Q: A histidine in this target both rests against the binder's last residue and hydrogen-bonds to its backbone. The target is a bacterial cupin fold metalloprotein of the WbuC family.

Its sequence is: MPQNPVQIHSDLLDQVVKEARASERRRMNFNFHQLEDPANRMLNAIEPESYIRPHRHLEPPRDEAFFVLRGKGVVVLFKDDGSVEHVCRLDLETEHFGTDIPAGWYHTIVSLQSGSVFYEVKAGPYEPAKAKEFASWAPGDNTPEAAVYLDQLKKIISEFD

The starting design, an 86-residue minibinder, is: SEDEARLLSLAAQGEALVAKRDALGEEPEELREQRGSLMLQAMQIVQDAPNEVKATGGAEEAYDLFVKYKKILTKMQDDAGMDQDV

Computed backbone of the complex, before any changes:
């Protein structure tokens, strides 16, 4: 049986932002997909202080795309040594709507505005044990170094041409 | 409920495996796969339980259950470094 379509309307975005703001990690996803689905499609509400450890998807390689629906942010792509290679802005006011990321890049997303929501798609099915290969040069979640690193990334982003 | 008890049990088992990884100072492939299997079992409960309640108890009860279980699952995913987003 096919599932009913889900309307992506401001009420849904408001709800996910509310959940993100109430969460310890200051972000929340809303999954349109089920576990078995070959395409993972979700909303990500991400507050500016939410640290997402740089990572890549290699097992298997997974392409992904992000589109901004509200607010603004940046997808950051890194070389293997941890230096920033690309800064891909997502901002409706400047008509930077989305970023298509080939598999293999270490990446993260940084929210630059409270209430930002992004639409994400990537290949599935979701495999928790193999989902992310974290970058060894980036601090782990829930460490004092993570907040400092996130601030450093924001400065790099602001100065990047 | 039985599904809630199963979910909480999976969360506790996940915490124990994270502690084992931390004590070893590394994560053997088998341990990572074991943690992934627990995560998939938890995700399956969260996916299935609201549908079963919807068939007998209606949409509002199913939604309340989904929200409750999503909170447990999200905490479990965050602690394990196995969140699905990004």
């Amino acid at each position: 049986m096919p599932q009913n379509p889900v309307q992506i309307h401001s009420d849904l975005l408001d709800q996910v932002v509310k959940e993100a703001r109430a969460s310890e990690r200051r972000r929340m996803n809303f999954n349109f997909h089920q576990l078995e689905d070959p395409a993972n499609r979700m909303l990500n509400a991400i507050e500016p202080e939410s640290y997402i450890r740089p990572h890549r998807h290699l097992e298997p390689p997974r392409d992904e795309a992000f589109f901004v629906l509200r607010g603004k942010g940046v997808v950051v792509l890194f070389k293997d040594d941890g230096s920033v290679e690309h800064v891909c802005r997502l901002d409706l006011e400047t008509e930077h709507f989305g970023t298509d990321i080939p598999a293999g890049w270490y990446h993260t997303i940084v929210s630059l505005q409270s209430g930002s929501v992004f639409y994400e798609v990537k290949a599935g099915p979701y495999e928790p044990a193999k989902a992310k290969e974290f970058a060894s040069w980036a601090p782990g979640d829930n460490t004092p170094e993570a907040a400092v690193y996130l601030d450093q990334l924001k400065k790099i982003i602001s100065e990047f041409d | 409920s039985e599904d809630e008890a199963r979910l909480l049990s999976l969360a506790a088992q996940g915490e124990a495996l994270v502690a084992k990884r931390d004590a070893l100072g590394e994560e053997p492939e088998e341990l990572r796969e074991q943690r992934g299997s627990l995560m998939l079992q938890a995700m399956q409960i969260v996916q299935d339980a609201p549908n079963e309640v919807k068939a007998t108890g209606g949409a509002e009860e199913a939604y309340d259950l989904f929200v409750k279980y999503k909170k447990i699952l999200t905490k479990m995913q965050d602690d394990a470094g196995m969140d699905q987003d990004v």

How do they meet?

A: The binder's second and third helices lie against the target, and its tail reaches that histidine, H55. Every structure and binding outcome here is computed, not measured. Each mutant is compared with the working design, the best so far.

Q: Binder Q84, in the tail, hydrogen-bonds to the target's N31, H33 and K122 and leans on Y126. Is the Q84->R swap an upgrade or a downgrade?

A: A predicted downgrade, with no reliable bound structure to explain it. Arginine may be too long, or unwelcome near the target's positive R25 and R27.

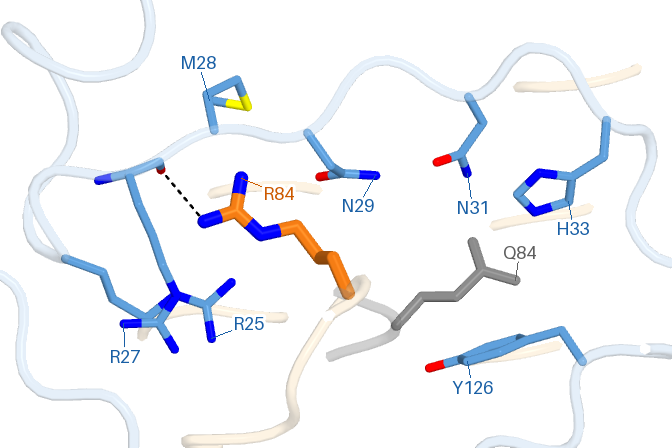
Q84->R near target N31, H33 and Y126, with the old side chain gray, the new one orange and target residues blue. Each close-up shows one of several predicted models, with close polar atoms joined by dashes; the text counts only contacts that most of the models share.

Q: R32->F changes a second-helix contact with the target's A129, while V86->D replaces the terminal valine nestled among the target's I52, H55, F66 and I109. Together, do they make a stronger binder or a weaker one?

A: A weaker one, by prediction, and its placement is uncertain. Putting a charge in that largely nonpolar pocket is probably costly, but either swap could be responsible.

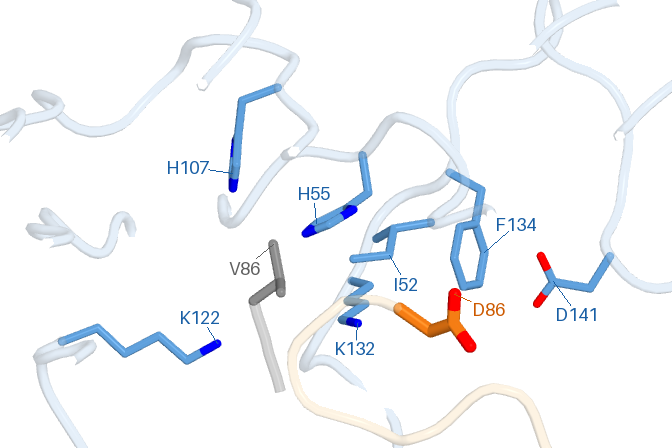
V86->D, overlaid on the earlier design's pose, near target I52, H55 and H107.

Q: Binder Y63, on the third helix, has no lasting contact with the target. Does Y63->W gain or lose affinity?

A: It gains predicted affinity, and W63 joins the working design. The tryptophan lies against the target's Q15 and F30, so its larger ring seems to reach surface that tyrosine cannot hold.

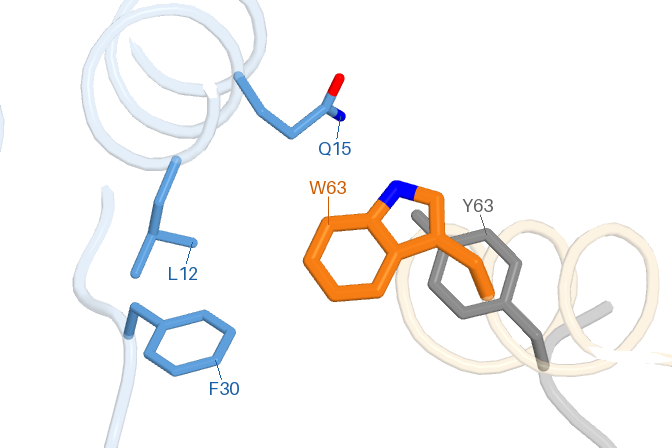
Y63->W beside target L12, Q15 and F30.

Q: Binder Q47, on the second helix, hydrogen-bonds to the target's Q34 and L35 backbone, and V67, on the third, touches the target's E19. Would Q47->H with V67->T outcompete the working design?

A: No, it is expected to lose. Histidine bonds to the target's Q34 and H33 backbone, and threonine to its E19. However, the L35 backbone bond disappears, as does binder K70's salt bridge to E19. Those losses may outweigh the gains, though neither swap is isolated.

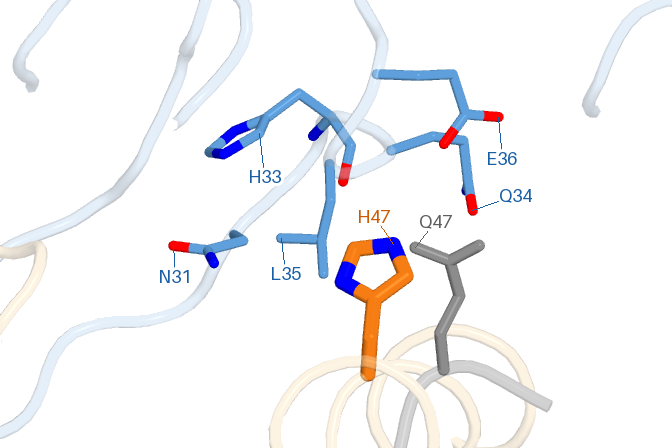
Q47->H beside target H33, Q34 and L35.

Q: The binder's own F66, on the third helix, sits against the target's F30. Is F66->V an upgrade or a downgrade?

A: A downgrade in modelled binding. Valine makes no persistent contact, probably because it is too short to replace the meeting of aromatic rings.

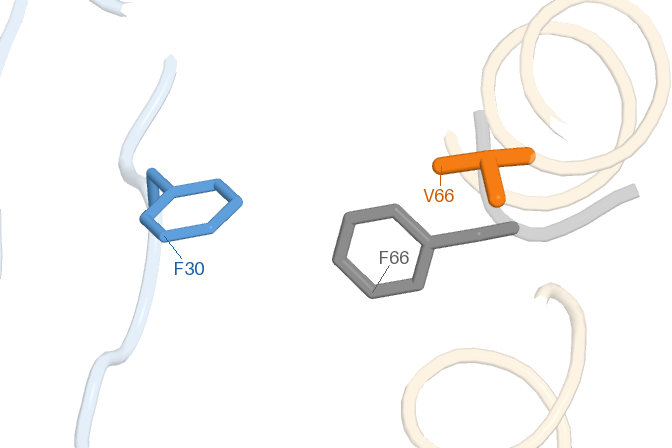
Binder F66->V beside target F30.

Q: Binder M43, on the second helix, touches the target's L35 and Y126, and G81, in the tail, grazes the target's F134. Is a mutant with M43->L and G81->L stronger or weaker?

A: Far weaker in the predictions, which give no dependable bound arrangement. Branched leucine may fit poorly at 43, or the tail may need glycine's flexibility; the pair cannot tell us which.

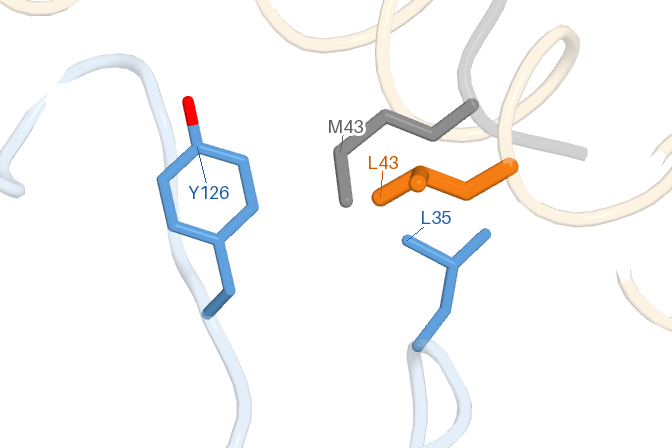
M43->L, overlaid on the earlier design's pose, near target L35 and Y126.

Q: On the third helix, Q77 brushes the target's Y126, while D78 touches the target's R25, pairs with its R27 and sits near its like-charged D141. Does Q77->I with D78->R gain or lose affinity?

A: Neither; predicted affinity is about the same, and the swaps are not kept. Isoleucine only skims the target's R25, and arginine its N142. Losing a salt bridge may be offset by relieving the repulsion.

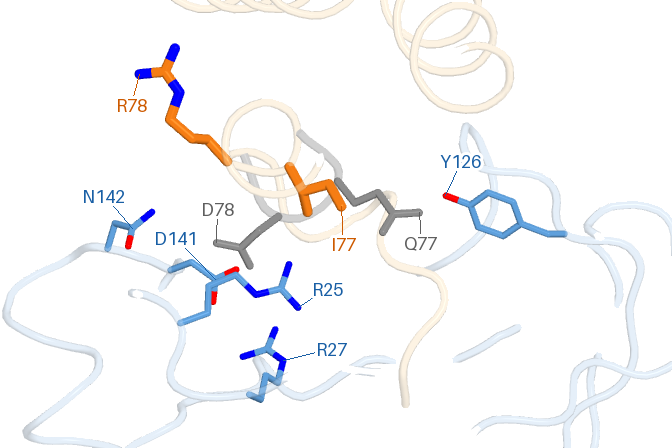
Q77->I and D78->R near target R25, R27, Y126, D141 and N142.

Q: Would Q47->S, shortening the glutamine that bonds to the target's Q34 and L35, outcompete the working design?

A: No, the predictions suggest it would lose. Serine scarcely reaches Q34, and the hydrogen bonds vanish, which this design apparently cannot afford.

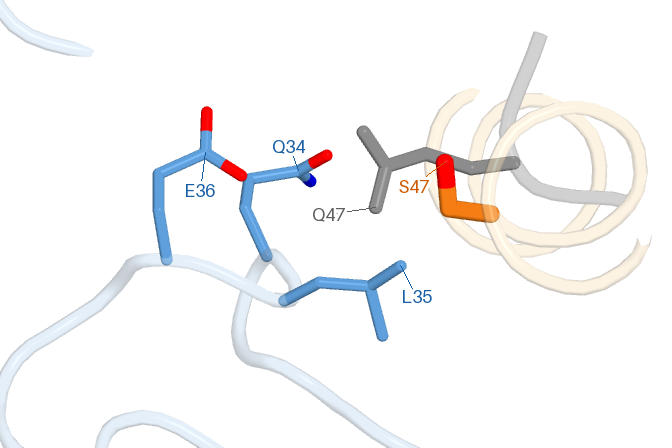
Q47->S beside target Q34, L35 and E36.

Q: W63->I removes the ring lying on the target's Q15 and F30, and V86->M lengthens the residue in the target's H55 pocket. Is the pair an upgrade or a downgrade?

A: A computed downgrade. Methionine keeps the pocket contacts and adds the target's N44 and I46, but isoleucine finds no stable partner, and binder F66 leaves the target's F30. Losing that aromatic patch is a plausible cause, although methionine's own effect is unknown.

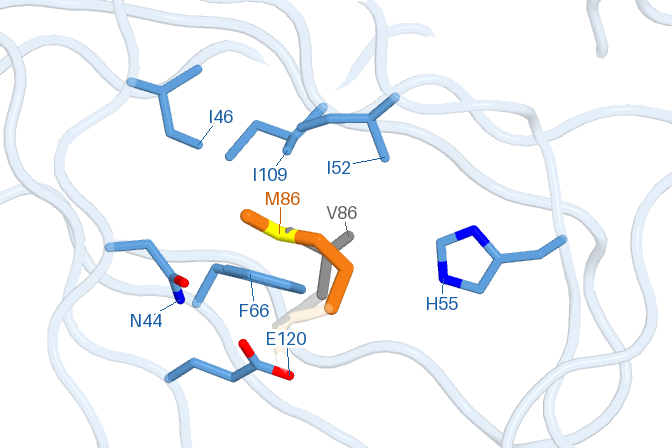
V86->M among target N44, I46, I52, H55, F66 and I109.

Q: Q47->N keeps the amide that bonds to the target's Q34 and L35, on a shorter stalk. Stronger or weaker?

A: Weaker, as modelled. Asparagine still touches L35 but bonds instead to the target's N31 and H33 backbone. Glutamine's reach seems to matter here as well as its chemistry.

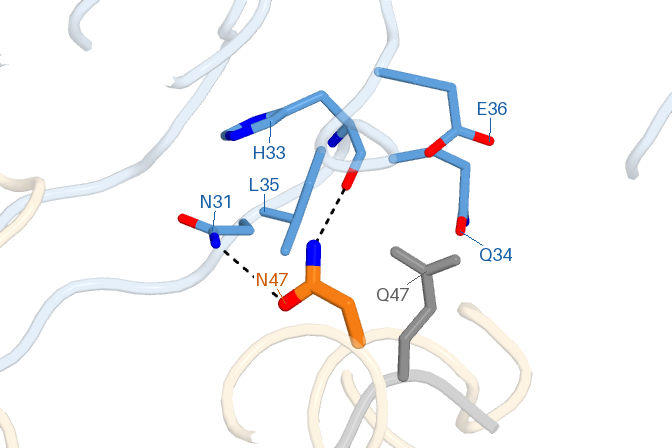
Q47->N beside target N31, H33, Q34 and L35.

Q: Does Q77->R, at the position that lightly touches the target's Y126, gain or lose affinity?

A: It loses predicted affinity. The arginine presses against the target's R25, so repulsion between positive charges is a likely reason.

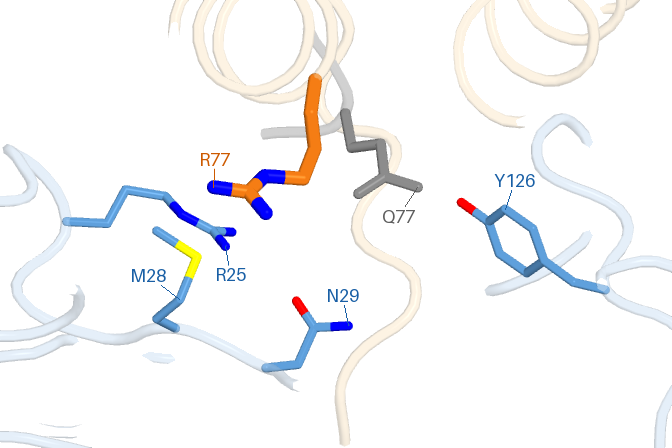
Q77->R near target R25, M28 and Y126.

Q: Binder D79, on the third helix, has no regular partner on the target. Would D79->S outcompete the working design?

A: Plausibly not; they look evenly matched in the predictions, so D79 stays. Serine is just as unengaged, which suggests the position matters little despite some shifting of contacts elsewhere.

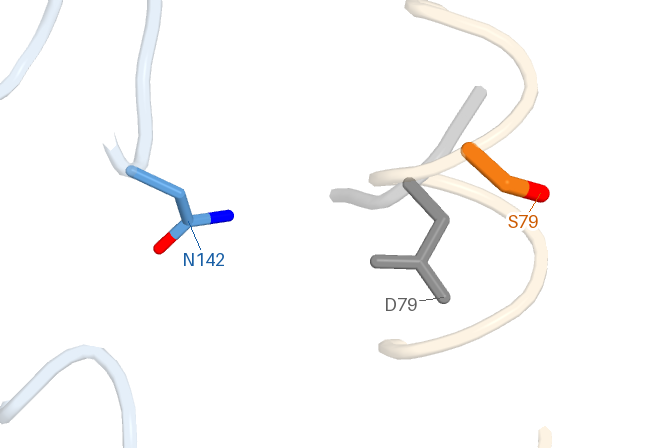
D79->S with target N142.

Q: Binder P50, on the second helix, also lacks a consistent contact. Is P50->E an upgrade or a downgrade?

A: A large predicted upgrade, and E50 enters the working design. Glutamate lies against the target's F30 and N31 and hydrogen-bonds to the N31 backbone. Binder N51 now bonds to the target's Q34, and binder V53 meets F30, although binder K70 loses polar contacts. Removing proline may also let the helix settle against this stretch.

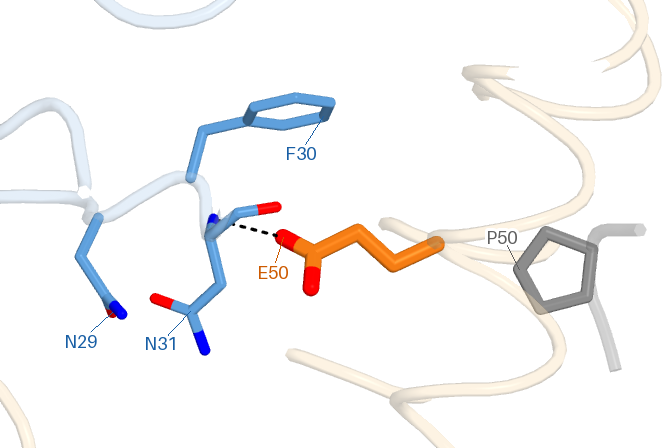
P50->E near target N29, F30 and N31, with the old binder overlaid on the new pose.

Q: In the tail, D83 forms salt bridges with the target's R25, R27 and K132, bonds through its backbone to Y126, and lies near the target's D141. Does D83->S make a stronger binder or a weaker one?

A: Neither; it is predicted to bind equivalently, so the working design stands. Serine keeps the Y126 bond and hydrogen-bonds to K132. Escaping D141's negative charge may compensate for the missing salt bridges.

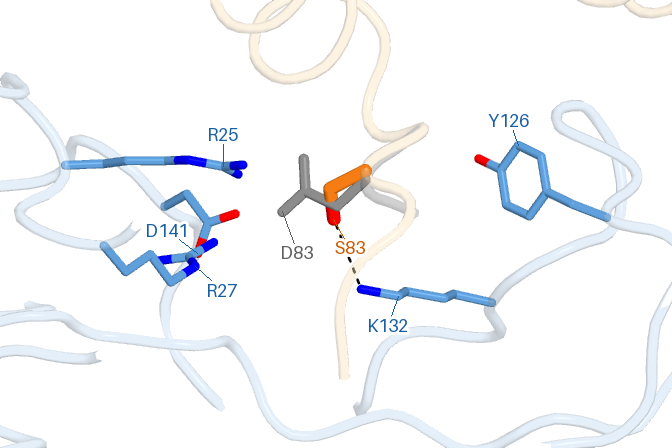
D83->S among target R25, R27, Y126, K132 and D141.

Q: Suppose that same D83->S comes with M43->A, trimming the methionine that touches the target's L35 and Y126. Is affinity gained or lost?

A: Gained, by prediction, and both swaps are carried forward. Alanine still touches L35, and serine bonds to the target's K132. Binder Q44 regains L35, and binder Q77 hydrogen-bonds to Y126. Since D83->S alone is neutral, alanine probably makes the difference, perhaps by letting its neighbours approach.

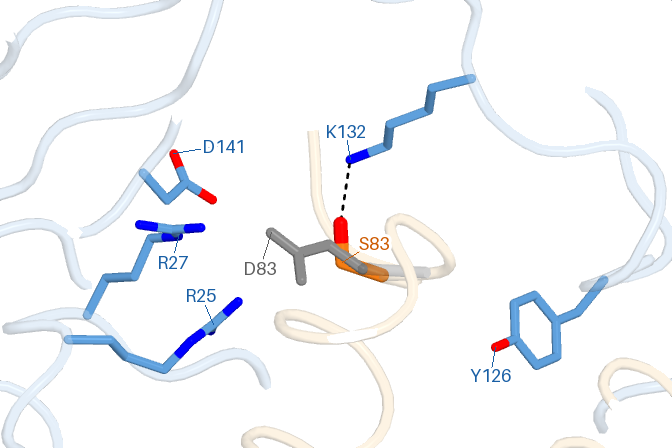
D83->S in the paired mutant, near target R25, R27 and K132.

Q: In this working design, Q47 still bonds to the target's Q34 and L35. Would a Q47->S mutant outcompete it?

A: Plausibly not; their modelled binding is about level, and Q47 stays. Serine touches L35 without the hydrogen bonds. The same swap carries a cost in the earlier design, so binder E50 and N51 may now be securing this stretch.

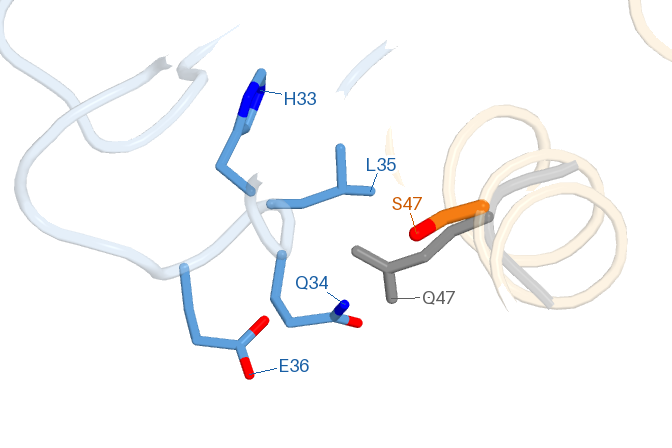
Q47->S beside target H33, Q34, L35 and E36.

Q: Binder L40, on the second helix, rests on the target's L35. Is L40->F an upgrade or a downgrade?

A: Neither; a predicted sideways move, so L40 remains. Phenylalanine spreads across the target's L35, E36, Y126 and P128, and the contacts do not explain why that brings no benefit.

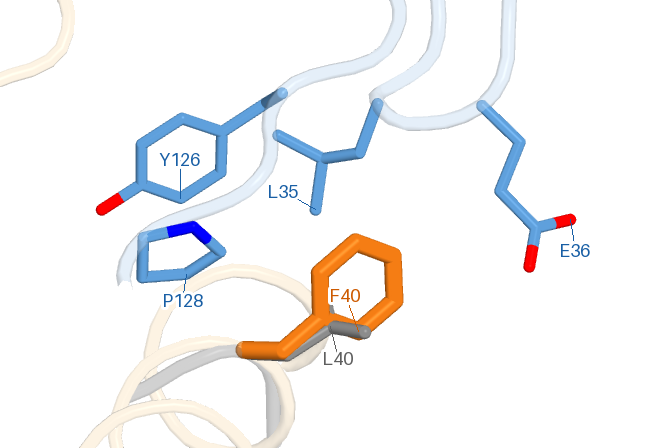
L40->F among target L35, E36, Y126 and P128.

Q: Which design ranks highest overall?

A: The one carrying M43->A, P50->E, Y63->W and D83->S. It is predicted to bind far better than the start, with a confidently modelled interface.

Its sequence is: SEDEARLLSLAAQGEALVAKRDALGEEPEELREQRGSLMLQAAQIVQDAENEVKATGGAEEAWDLFVKYKKILTKMQDDAGMSQDV

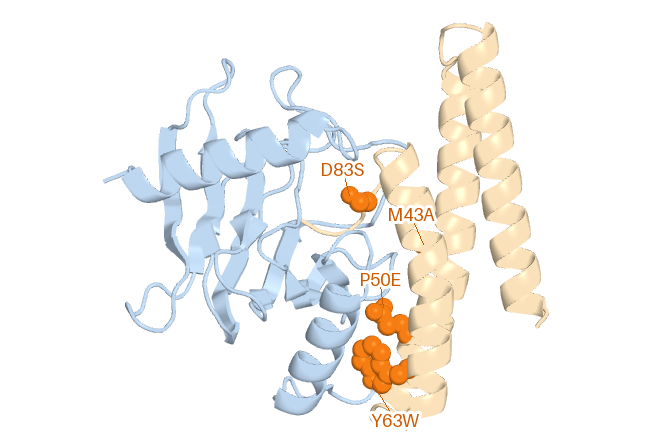
The whole final complex, with the target pale blue, the binder pale orange and side chains that differ from the start as orange spheres.

Q: What does this target want from a binder?

A: The predictions favor covering the target's F30 with large aromatics at binder positions 63 and 66, and placing glutamate rather than proline at 50 to bond with the target's N31 backbone. Against the target's L35, they favor a small alanine at 43. Glutamine suits 47, though it matters less once the neighbouring contacts are in place.

In the tail, the favored design keeps Q84 against the target's Y126, acidic D85 paired with the target's R25 and R27, and nonpolar V86 in the pocket at the target's H55. Position 83 needs no charge. The predictions argue against arginine at 77 or 84 and against shrinking binder F66. More tentatively, since the evidence comes from paired swaps, they discourage a charged side chain at 86 and leucine at 43 or 81.